Biochemist: The target is a DUF1841 family protein from Alphaproteobacteria, with this sequence: MQRYDPLEAPDPQEWLALEEQERIAVTKDYHQRARIRLPNATAHAIGHVIVENQIALGDKMPARRTAQRLMEEGLDRHEAIHAIGVVLMGHLHELMKAAKSDGDPNARYFAELERLTAKDWRNLE

The starting minibinder is: RRLRRERRRREELIELLLVLLAILVTALLVPGVNKEDKDRLRRALQAVFEQLREQFGPDGDDPEDFFPLFAFFLPPRYRR

Predicted starting complex, target first:
Amino acid sequence: MQRYDPLEAPDPQEWLALEEQERIAVTKDYHQRARIRLPNATAHAIGHVIVENQIALGDKMPARRTAQRLMEEGLDRHEAIHAIGVVLMGHLHELMKAAKSDGDPNARYFAELERLTAKDWRNLE
Amino acid sequence: RRLRRERRRREELIELLLVLLAILVTALLVPGVNKEDKDRLRRALQAVFEQLREQFGPDGDDPEDFFPLFAFFLPPRYRR
Repeated sequence: MQRYDPLEAPDPQEWLALEEQERIAVTKDYHQRARIRLPNATAHAIGHVIVENQIALGDKMPARRTAQRLMEEGLDRHEAIHAIGVVLMGHLHELMKAAKSDGDPNARYFAELERLTAKDWRNLE
Repeated sequence: RRLRRERRRREELIELLLVLLAILVTALLVPGVNKEDKDRLRRALQAVFEQLREQFGPDGDDPEDFFPLFAFFLPPRYRR
């Protein structure tokens, strides 16, 4: 049985074969095994899952290459997922508020991922 | 007591809504989805957001900001 570990990329085919609730469950299981205390374990897991879905879906979206670039810049994979997650949460916030800005929200999100650096993540500390 | 049952039902609904959120957000990001299907997915996502807002409605806090739900990706002082 394979267990999810954010430090190691899951096999894309195996990840995508899981139902969404299964992806959430294995992600919550990791945080329990790692003894990471979370105010809301399901919400945290959802963020991981959406980022991992994008990575597993491949190079047509920038998430996979962004994660690799962040790791080349010094982040471990778990940190890379969190850095992408921050950008993703901003995208979701924009969608939720029915943003009045011109343009394509996906294009803005993808452009933000292309610009994201490990320094940006560390500066949020 | 009835308040305890209502709290559990709300928590179960929130978890379902978060599962739907993950599905819909992922689907909207996939390239090549035609405009009609994208519009349907956007409307479904908006419905999920509206239901989440209703679960976190005003209580003296800022109800328009789901950011606290996702703050777990912020630096350590915001990652709890």

Structural biologist: Every structure and binding effect we discuss is a computed prediction, not a measurement.

Biochemist: Is the binder with P63D, F72H and F73V a weaker or stronger partner for the target?

Structural biologist: Apparently neither, by prediction, so the starting design remains the baseline. Binder position 63, in helix 3, makes no lasting contact either way. In the following loop, H72 meets target H44 instead of P39, while the smaller V73 keeps target H82 but loses G47 and M89. Binder L69 picks up target A43, which may compensate.

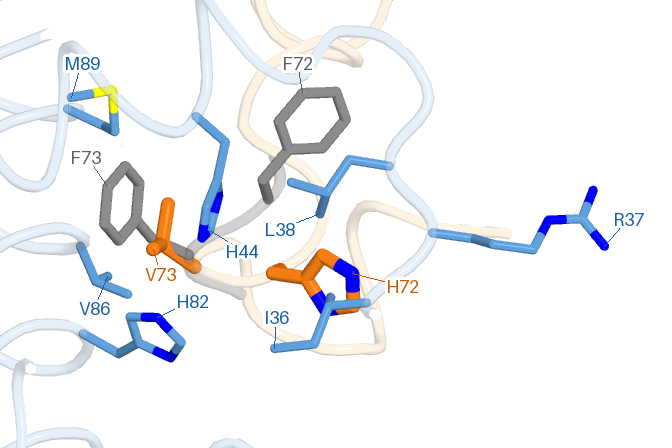
F73V and F72H near target H44, H82 and M89, with old side chains gray, new ones orange and target residues blue. Only one of the repeated predictions is pictured each time, with dashes for its possible hydrogen bonds; only those that persist from model to model count as bonds in the text.

Biochemist: Are L18R and F72V likely to hurt the interaction?

Structural biologist: Yes, they likely hurt it. In binder helix 1, L18 rests against target T42 and I46, whereas R18 keeps only I46. V72 adds target N40 and H44 to its P39 contact. A charge beside a hydrophobic side chain may be the cost, but the replacements can't be separated.

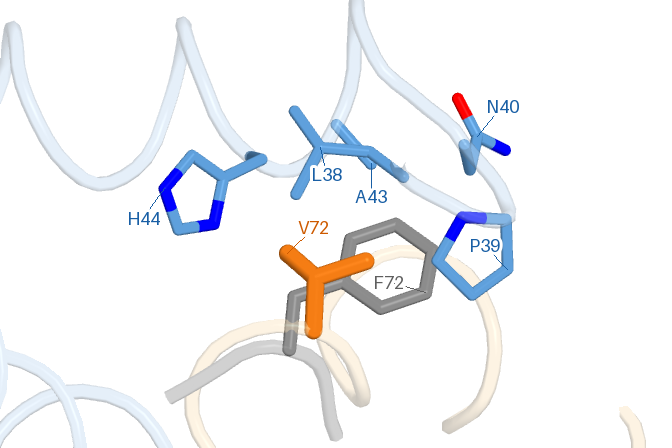
F72V with target P39, N40 and H44.

Biochemist: Does the L29F, F72G variant outperform the baseline at binding?

Structural biologist: No, it underperforms in the predictions. F29, late in binder helix 1, trades target Q54 for M61, H91 and N106. G72 only grazes the target, and binder F73 and L74 lose target M89 and V86. Glycine may leave that loop too floppy.

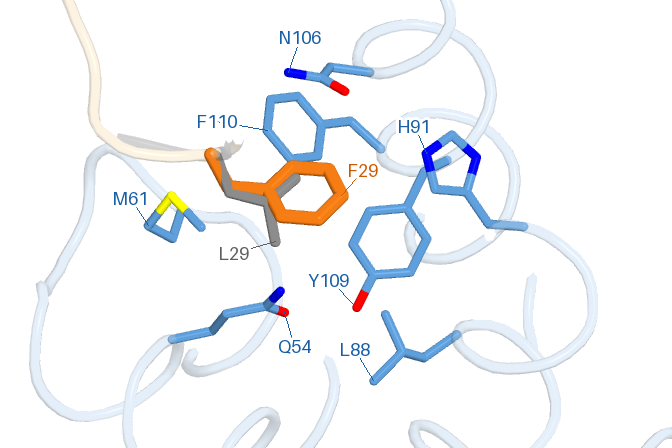
L29F among target Q54, M61, H91, N106, Y109 and F110.

Biochemist: Say whether V19K, L28F and G60P raise binding.

Structural biologist: They are predicted to, and all three enter the baseline. In binder helix 1, K19 lies against target E20, Q21 and I24 as valine does, but brings a positive charge near the glutamate. F28 keeps the backbone hydrogen bond to target N106 and adds packing against L95 and P105. P60 has no lasting contact, though it may stiffen its loop. Any of them could contribute.

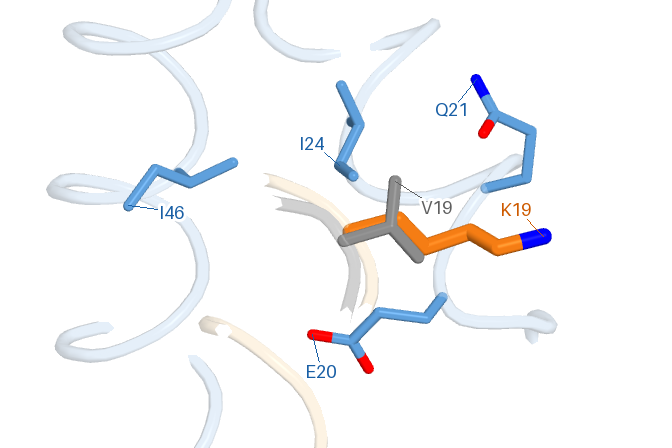
V19K beside target E20, Q21 and I24.

Biochemist: Do F28Y, L29F and R77E make a weaker or stronger partner?

Structural biologist: Weaker, the predictions suggest. Binder Y28 still touches target L95 and P105, but the backbone hydrogen bond to N106 passes to F29, which trades target Q54 for L88. Position 77, in the binder's tail, has no lasting contact. L29F has now lost twice, though never alone.

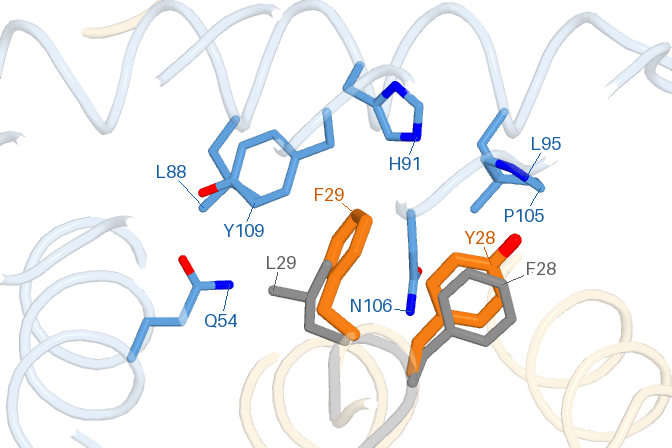
L29F and F28Y near target L88, L95, P105 and N106.

Biochemist: Would K19R with F70L hurt the interaction?

Structural biologist: No, it probably stays the same, as does the baseline. Binder R19 keeps the charge and contacts of lysine, adding a hydrogen bond to target Q21. In helix 3, L70 holds target M89 as phenylalanine does and also reaches V86. Preserving each position's chemistry seems to be tolerated.

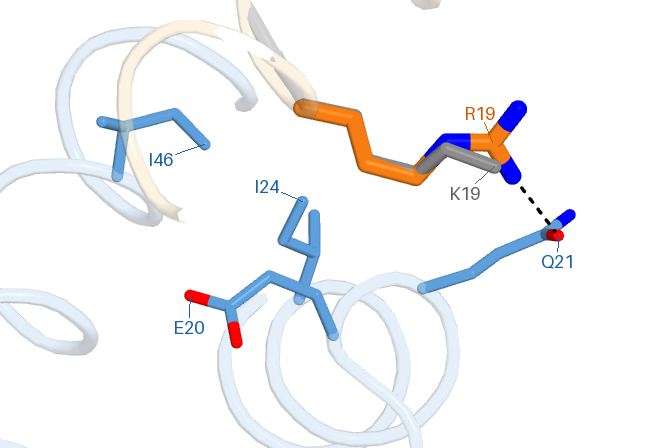
K19R beside target E20, Q21 and I24.

Biochemist: Does the E11Q, F73V variant outperform the baseline?

Structural biologist: Yes, it outperforms in the model and becomes the baseline. Binder position 11, in helix 1, has no lasting contact either way. The binder shifts, and V73 moves to target W121 and L124, leaving the patch around G47, H82 and M89 to binder F72. Binder R42 gains target L95, while R53 and P60 engage target M96. F73V brings no gain in the first trial, so its context may matter.

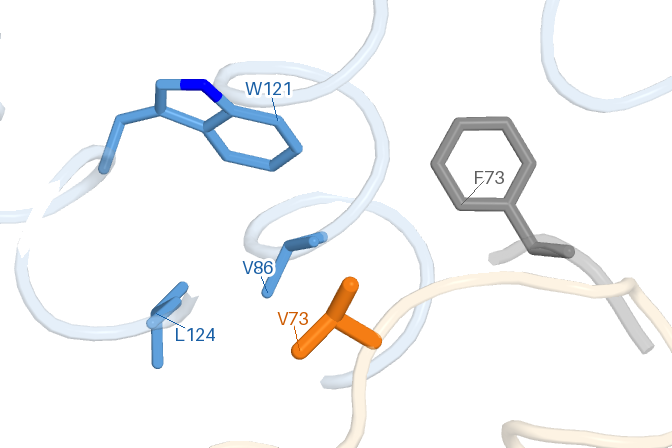
F73V with target V86, W121 and L124, the old binder laid onto the new pose.

Biochemist: Say whether P63D and F70E raise binding.

Structural biologist: They don't; predicted binding falls. In the current baseline, binder P63 touches target H93, and F70 covers target A43, I46 and M89, with a backbone hydrogen bond to H44. Neither acidic replacement holds a contact, and the pose moves. Leucine's earlier tolerance at 70 suggests that this surface prefers a hydrophobic partner.

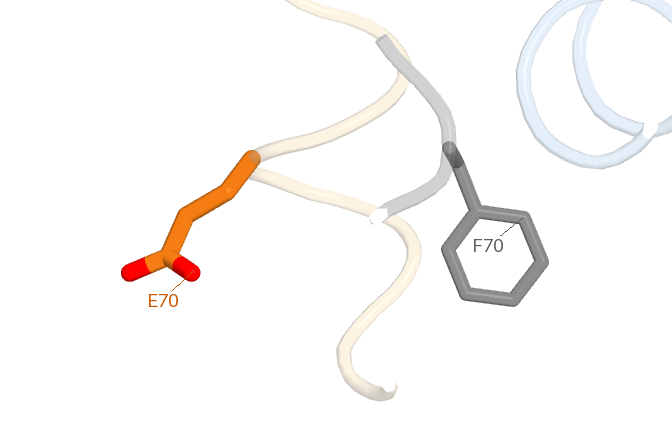
F70E, with the old binder laid onto the new pose and no target residue close enough to draw.

Biochemist: Is the V25P, P60A, F66Y variant a weaker or stronger partner?

Structural biologist: Much weaker, it appears, and the prediction cannot place it reliably. In the baseline, binder V25 sits against target I50 and L92, P60 against M96, and F66 against M89, L92, H93 and M96. Proline could disrupt helix 1, and tyrosine brings a hydroxyl to a largely oily patch, but without a trustworthy pose these are guesses.

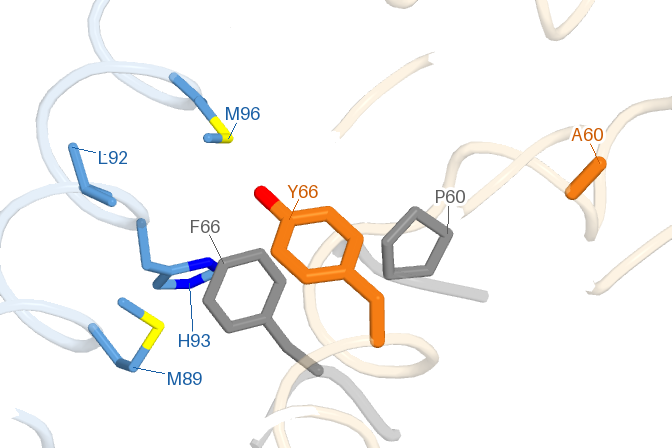
F66Y and P60A with target M89, L92, H93 and M96.

Biochemist: Are A22V, F67L and F72I likely to hurt?

Structural biologist: Yes, likely a great deal. Binder V22, in helix 1, keeps alanine's contacts with target E20, I46 and I50, while L67 in helix 3 keeps target M89 but loses G90. F72 spans target H44, G47, H82, G85, V86 and M89, whereas I72 merely brushes the two histidines. A flat ring may fit best over those glycines. The pose also shifts, breaking binder E15's salt bridge with target K28.

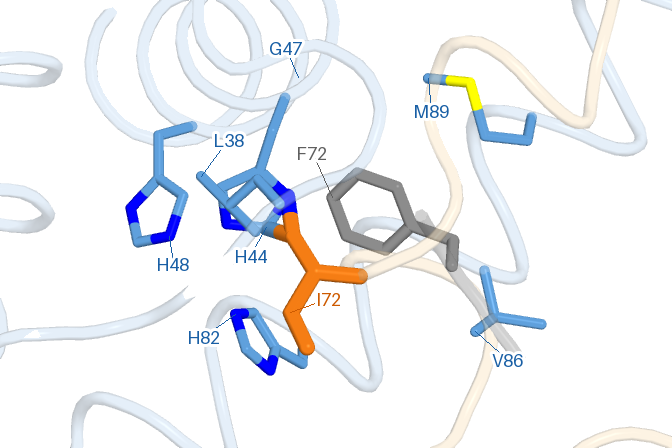
F72I near target H44, G47, H82, V86 and M89.

Biochemist: Does the K19P, R53T, L69R variant outperform the baseline?

Structural biologist: No, its predicted binding is far poorer. Binder P19 keeps the same target neighbours, but proline lacks the amide hydrogen a helix needs. In helix 2, T53 loses arginine's hydrogen bond to the backbone of target M96, presumably for lack of reach. R69 gives up light contact with target N40 and A43, and the binder moves.

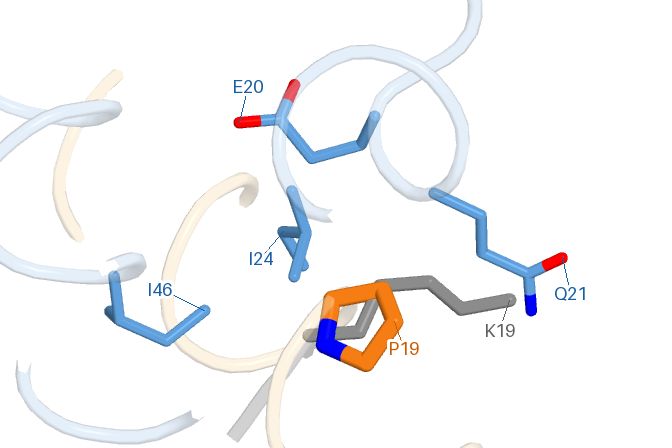
K19P beside target E20, Q21 and I24.

Biochemist: Say whether P31E, P60H and P75L raise binding.

Structural biologist: They don't; they lower it in the model. Each removes a binder loop proline that rests on the target: P31 on K60 and M61, P60 on M96, and P75 on V86. The replacements make glancing contact at most, and the pose shifts. Lost packing and looser loops are both plausible causes.

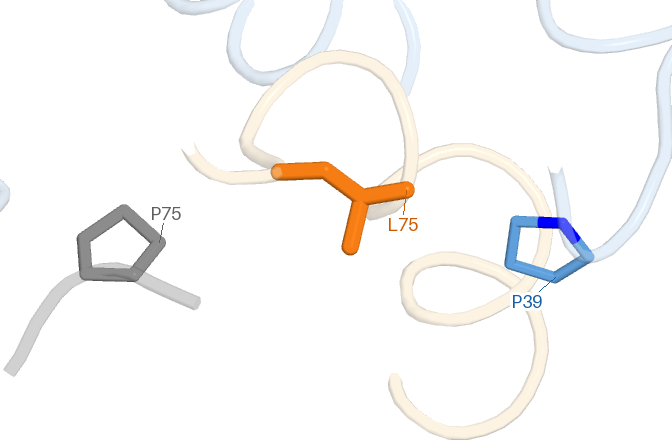
P75L with target P39, the old binder laid onto the new pose.

Biochemist: Do K19E, F49Y and P63Y give a weaker or stronger partner?

Structural biologist: Weaker, by prediction. Binder E19 loses contact with target E20, as like charges might. In helix 2, Y49 keeps target M96 but loses L95, and Y63 lets go of target H93. The binder also shifts, so the blame is hard to divide.

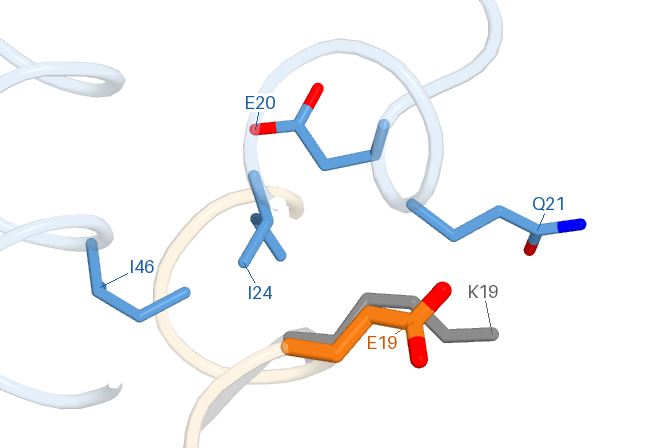
K19E near target E20, Q21 and I24.

Biochemist: Would A22S, F49I and F70E hurt the interaction?

Structural biologist: Yes, they likely would. Binder S22 gains a hydrogen bond to target E20 but loses I50, I49 loses target L95, and E70 again finds no lasting partner. One new polar contact seems not to repay the lost hydrophobic packing.

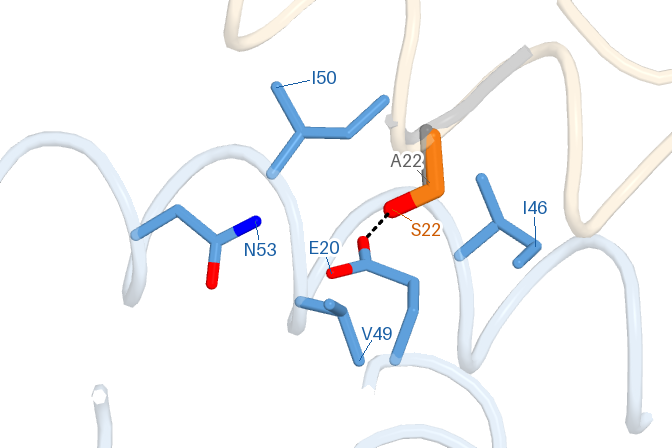
A22S among target E20, I46 and I50.

Biochemist: Does the K19A, L21F variant outperform the baseline?

Structural biologist: No, it is predicted to underperform. The short A19 keeps only target Q21, losing E20 and I24. Nearby in binder helix 1, position 21 switches from target I46 to L92. The pose shifts and binder R42 and F49 lose target L95, perhaps because the ring needs more room.

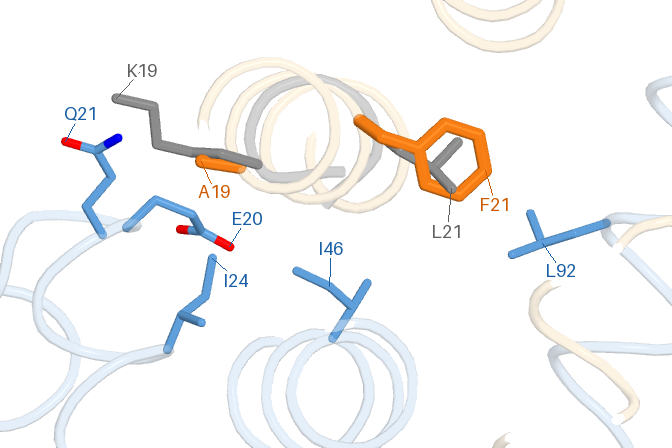
K19A and L21F with target E20, Q21, I24, I46 and L92.

Biochemist: Say whether P60M, Y78F and R79Y raise binding.

Structural biologist: They do in the predictions, giving a new baseline. Binder M60 touches target M96 as proline does, so ring rigidity seems dispensable there. The tail replacements give up faint contacts with target G90, E94 and L124. In binder helix 2, R42 gains a hydrogen bond to the backbone of target L95, and Q46 moves its own from L95 to M96. These contacts don't reveal which replacement helps.

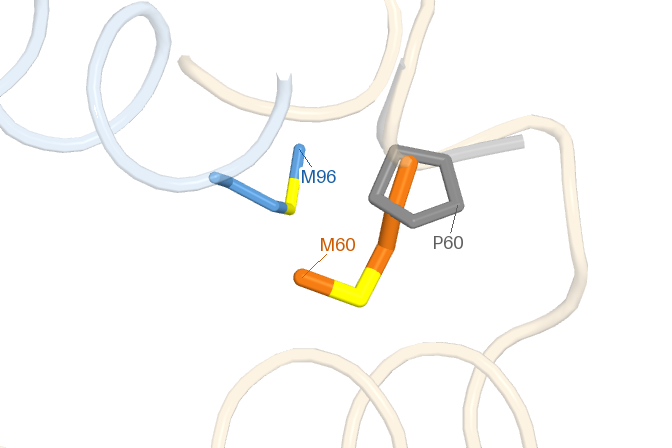
P60M beside target M96.

Biochemist: Is the F66Y, F67Y variant a weaker or stronger partner?

Structural biologist: Far weaker, the model suggests. In binder helix 3, Y66 loses target M89 and L92, and Y67 loses target G90. Binder R42 also loses its hold on target L95 and A98. Only hydroxyls are added, so this surface probably has no room for them or cannot repay stripping away their water.

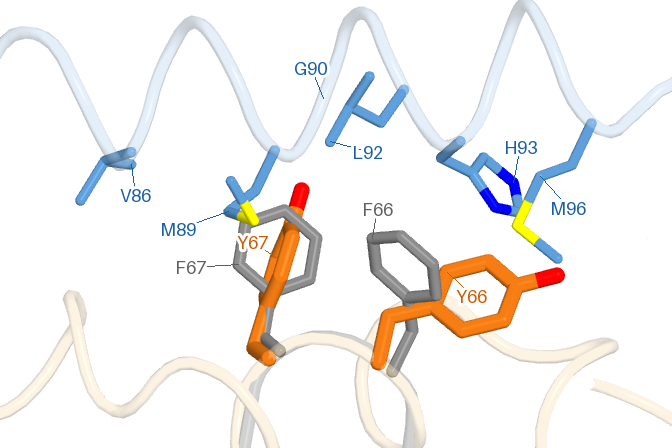
F66Y and F67Y near target M89, G90, L92, H93 and M96.

Biochemist: Are F28Y, F56K and F66M likely to hurt?

Structural biologist: Yes, likely severely. Binder Y28 keeps its backbone hydrogen bond to target N106 but loses P105, and K56 in helix 2 gives up a faint touch on target N40. M66 retains only target M96, losing M89, L92 and H93. That suggests hydrophobicity alone is not enough at 66, though the other replacements may share the cost.

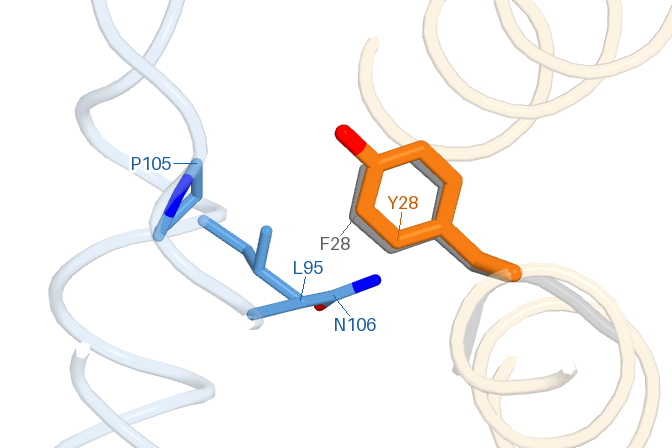
F28Y with target L95, P105 and N106.

Biochemist: Does the A22K, V25M, D62A variant outperform the baseline?

Structural biologist: No, it falls far short in predicted binding. Binder K22 forms a salt bridge with target E20, M25 adds target L95, and A62 drops a light loop contact with target H93. Yet the pose shifts, and binder K19, T26 and P31 lose target E20, N53 and K60, respectively. The longer side chains may wedge helix 1 out of place.

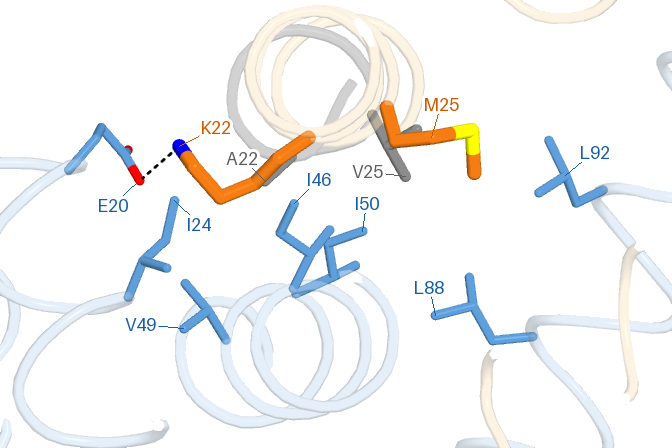
A22K and V25M among target E20, I46, I50 and L92.

Biochemist: Which design is best overall?

Structural biologist: The baseline carrying E11Q, V19K, L28F, G60M, F73V, Y78F and R79Y. It has a confidently modelled interface and is predicted to bind far better than the start. Its sequence is: RRLRRERRRRQELIELLLKLLAILVTAFLVPGVNKEDKDRLRRALQAVFEQLREQFGPDMDDPEDFFPLFAFVLPPRFYR

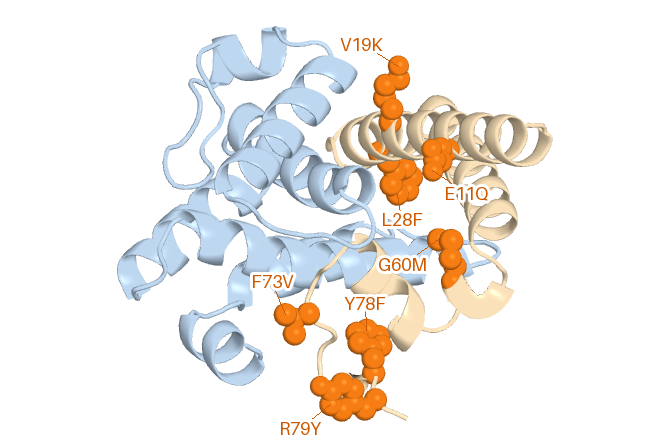
The whole final complex, target pale blue and binder pale orange, with side chains that differ from the start as orange spheres.

Biochemist: What does this target want from a binder?

Structural biologist: Since replacements come in groups, the preferences at single positions are inferences. Along binder helix 1, the predictions favor hydrophobic L18, small A22 and compact V25 against target I46, I50 and L92. They favor lysine or arginine at 19 near target E20, F28 against target L95 and P105, and L29 against target Y109.

They also favor phenylalanine at binder 49, 66 and 67 over target M89, L92, L95 and M96, a hydrophobic residue at 70, and F72 across target G47, H82 and V86, with valine beside it at 73. Methionine or proline at binder 60 suits target M96. Polar anchors complete the modelled interface: binder E15 and K38 pair with target K28 and D104, T26 hydrogen-bonds to target N53, and R42, Q46 and R53 reach the target backbone around M96.

The predictions disfavor prolines within binder helix 1, extra bulk at 22 and 25, acidic residues at 19 and 70, and tyrosine in place of the interface phenylalanines. Even an added hydrogen bond or salt bridge can accompany weaker predicted binding when the surrounding packing suffers.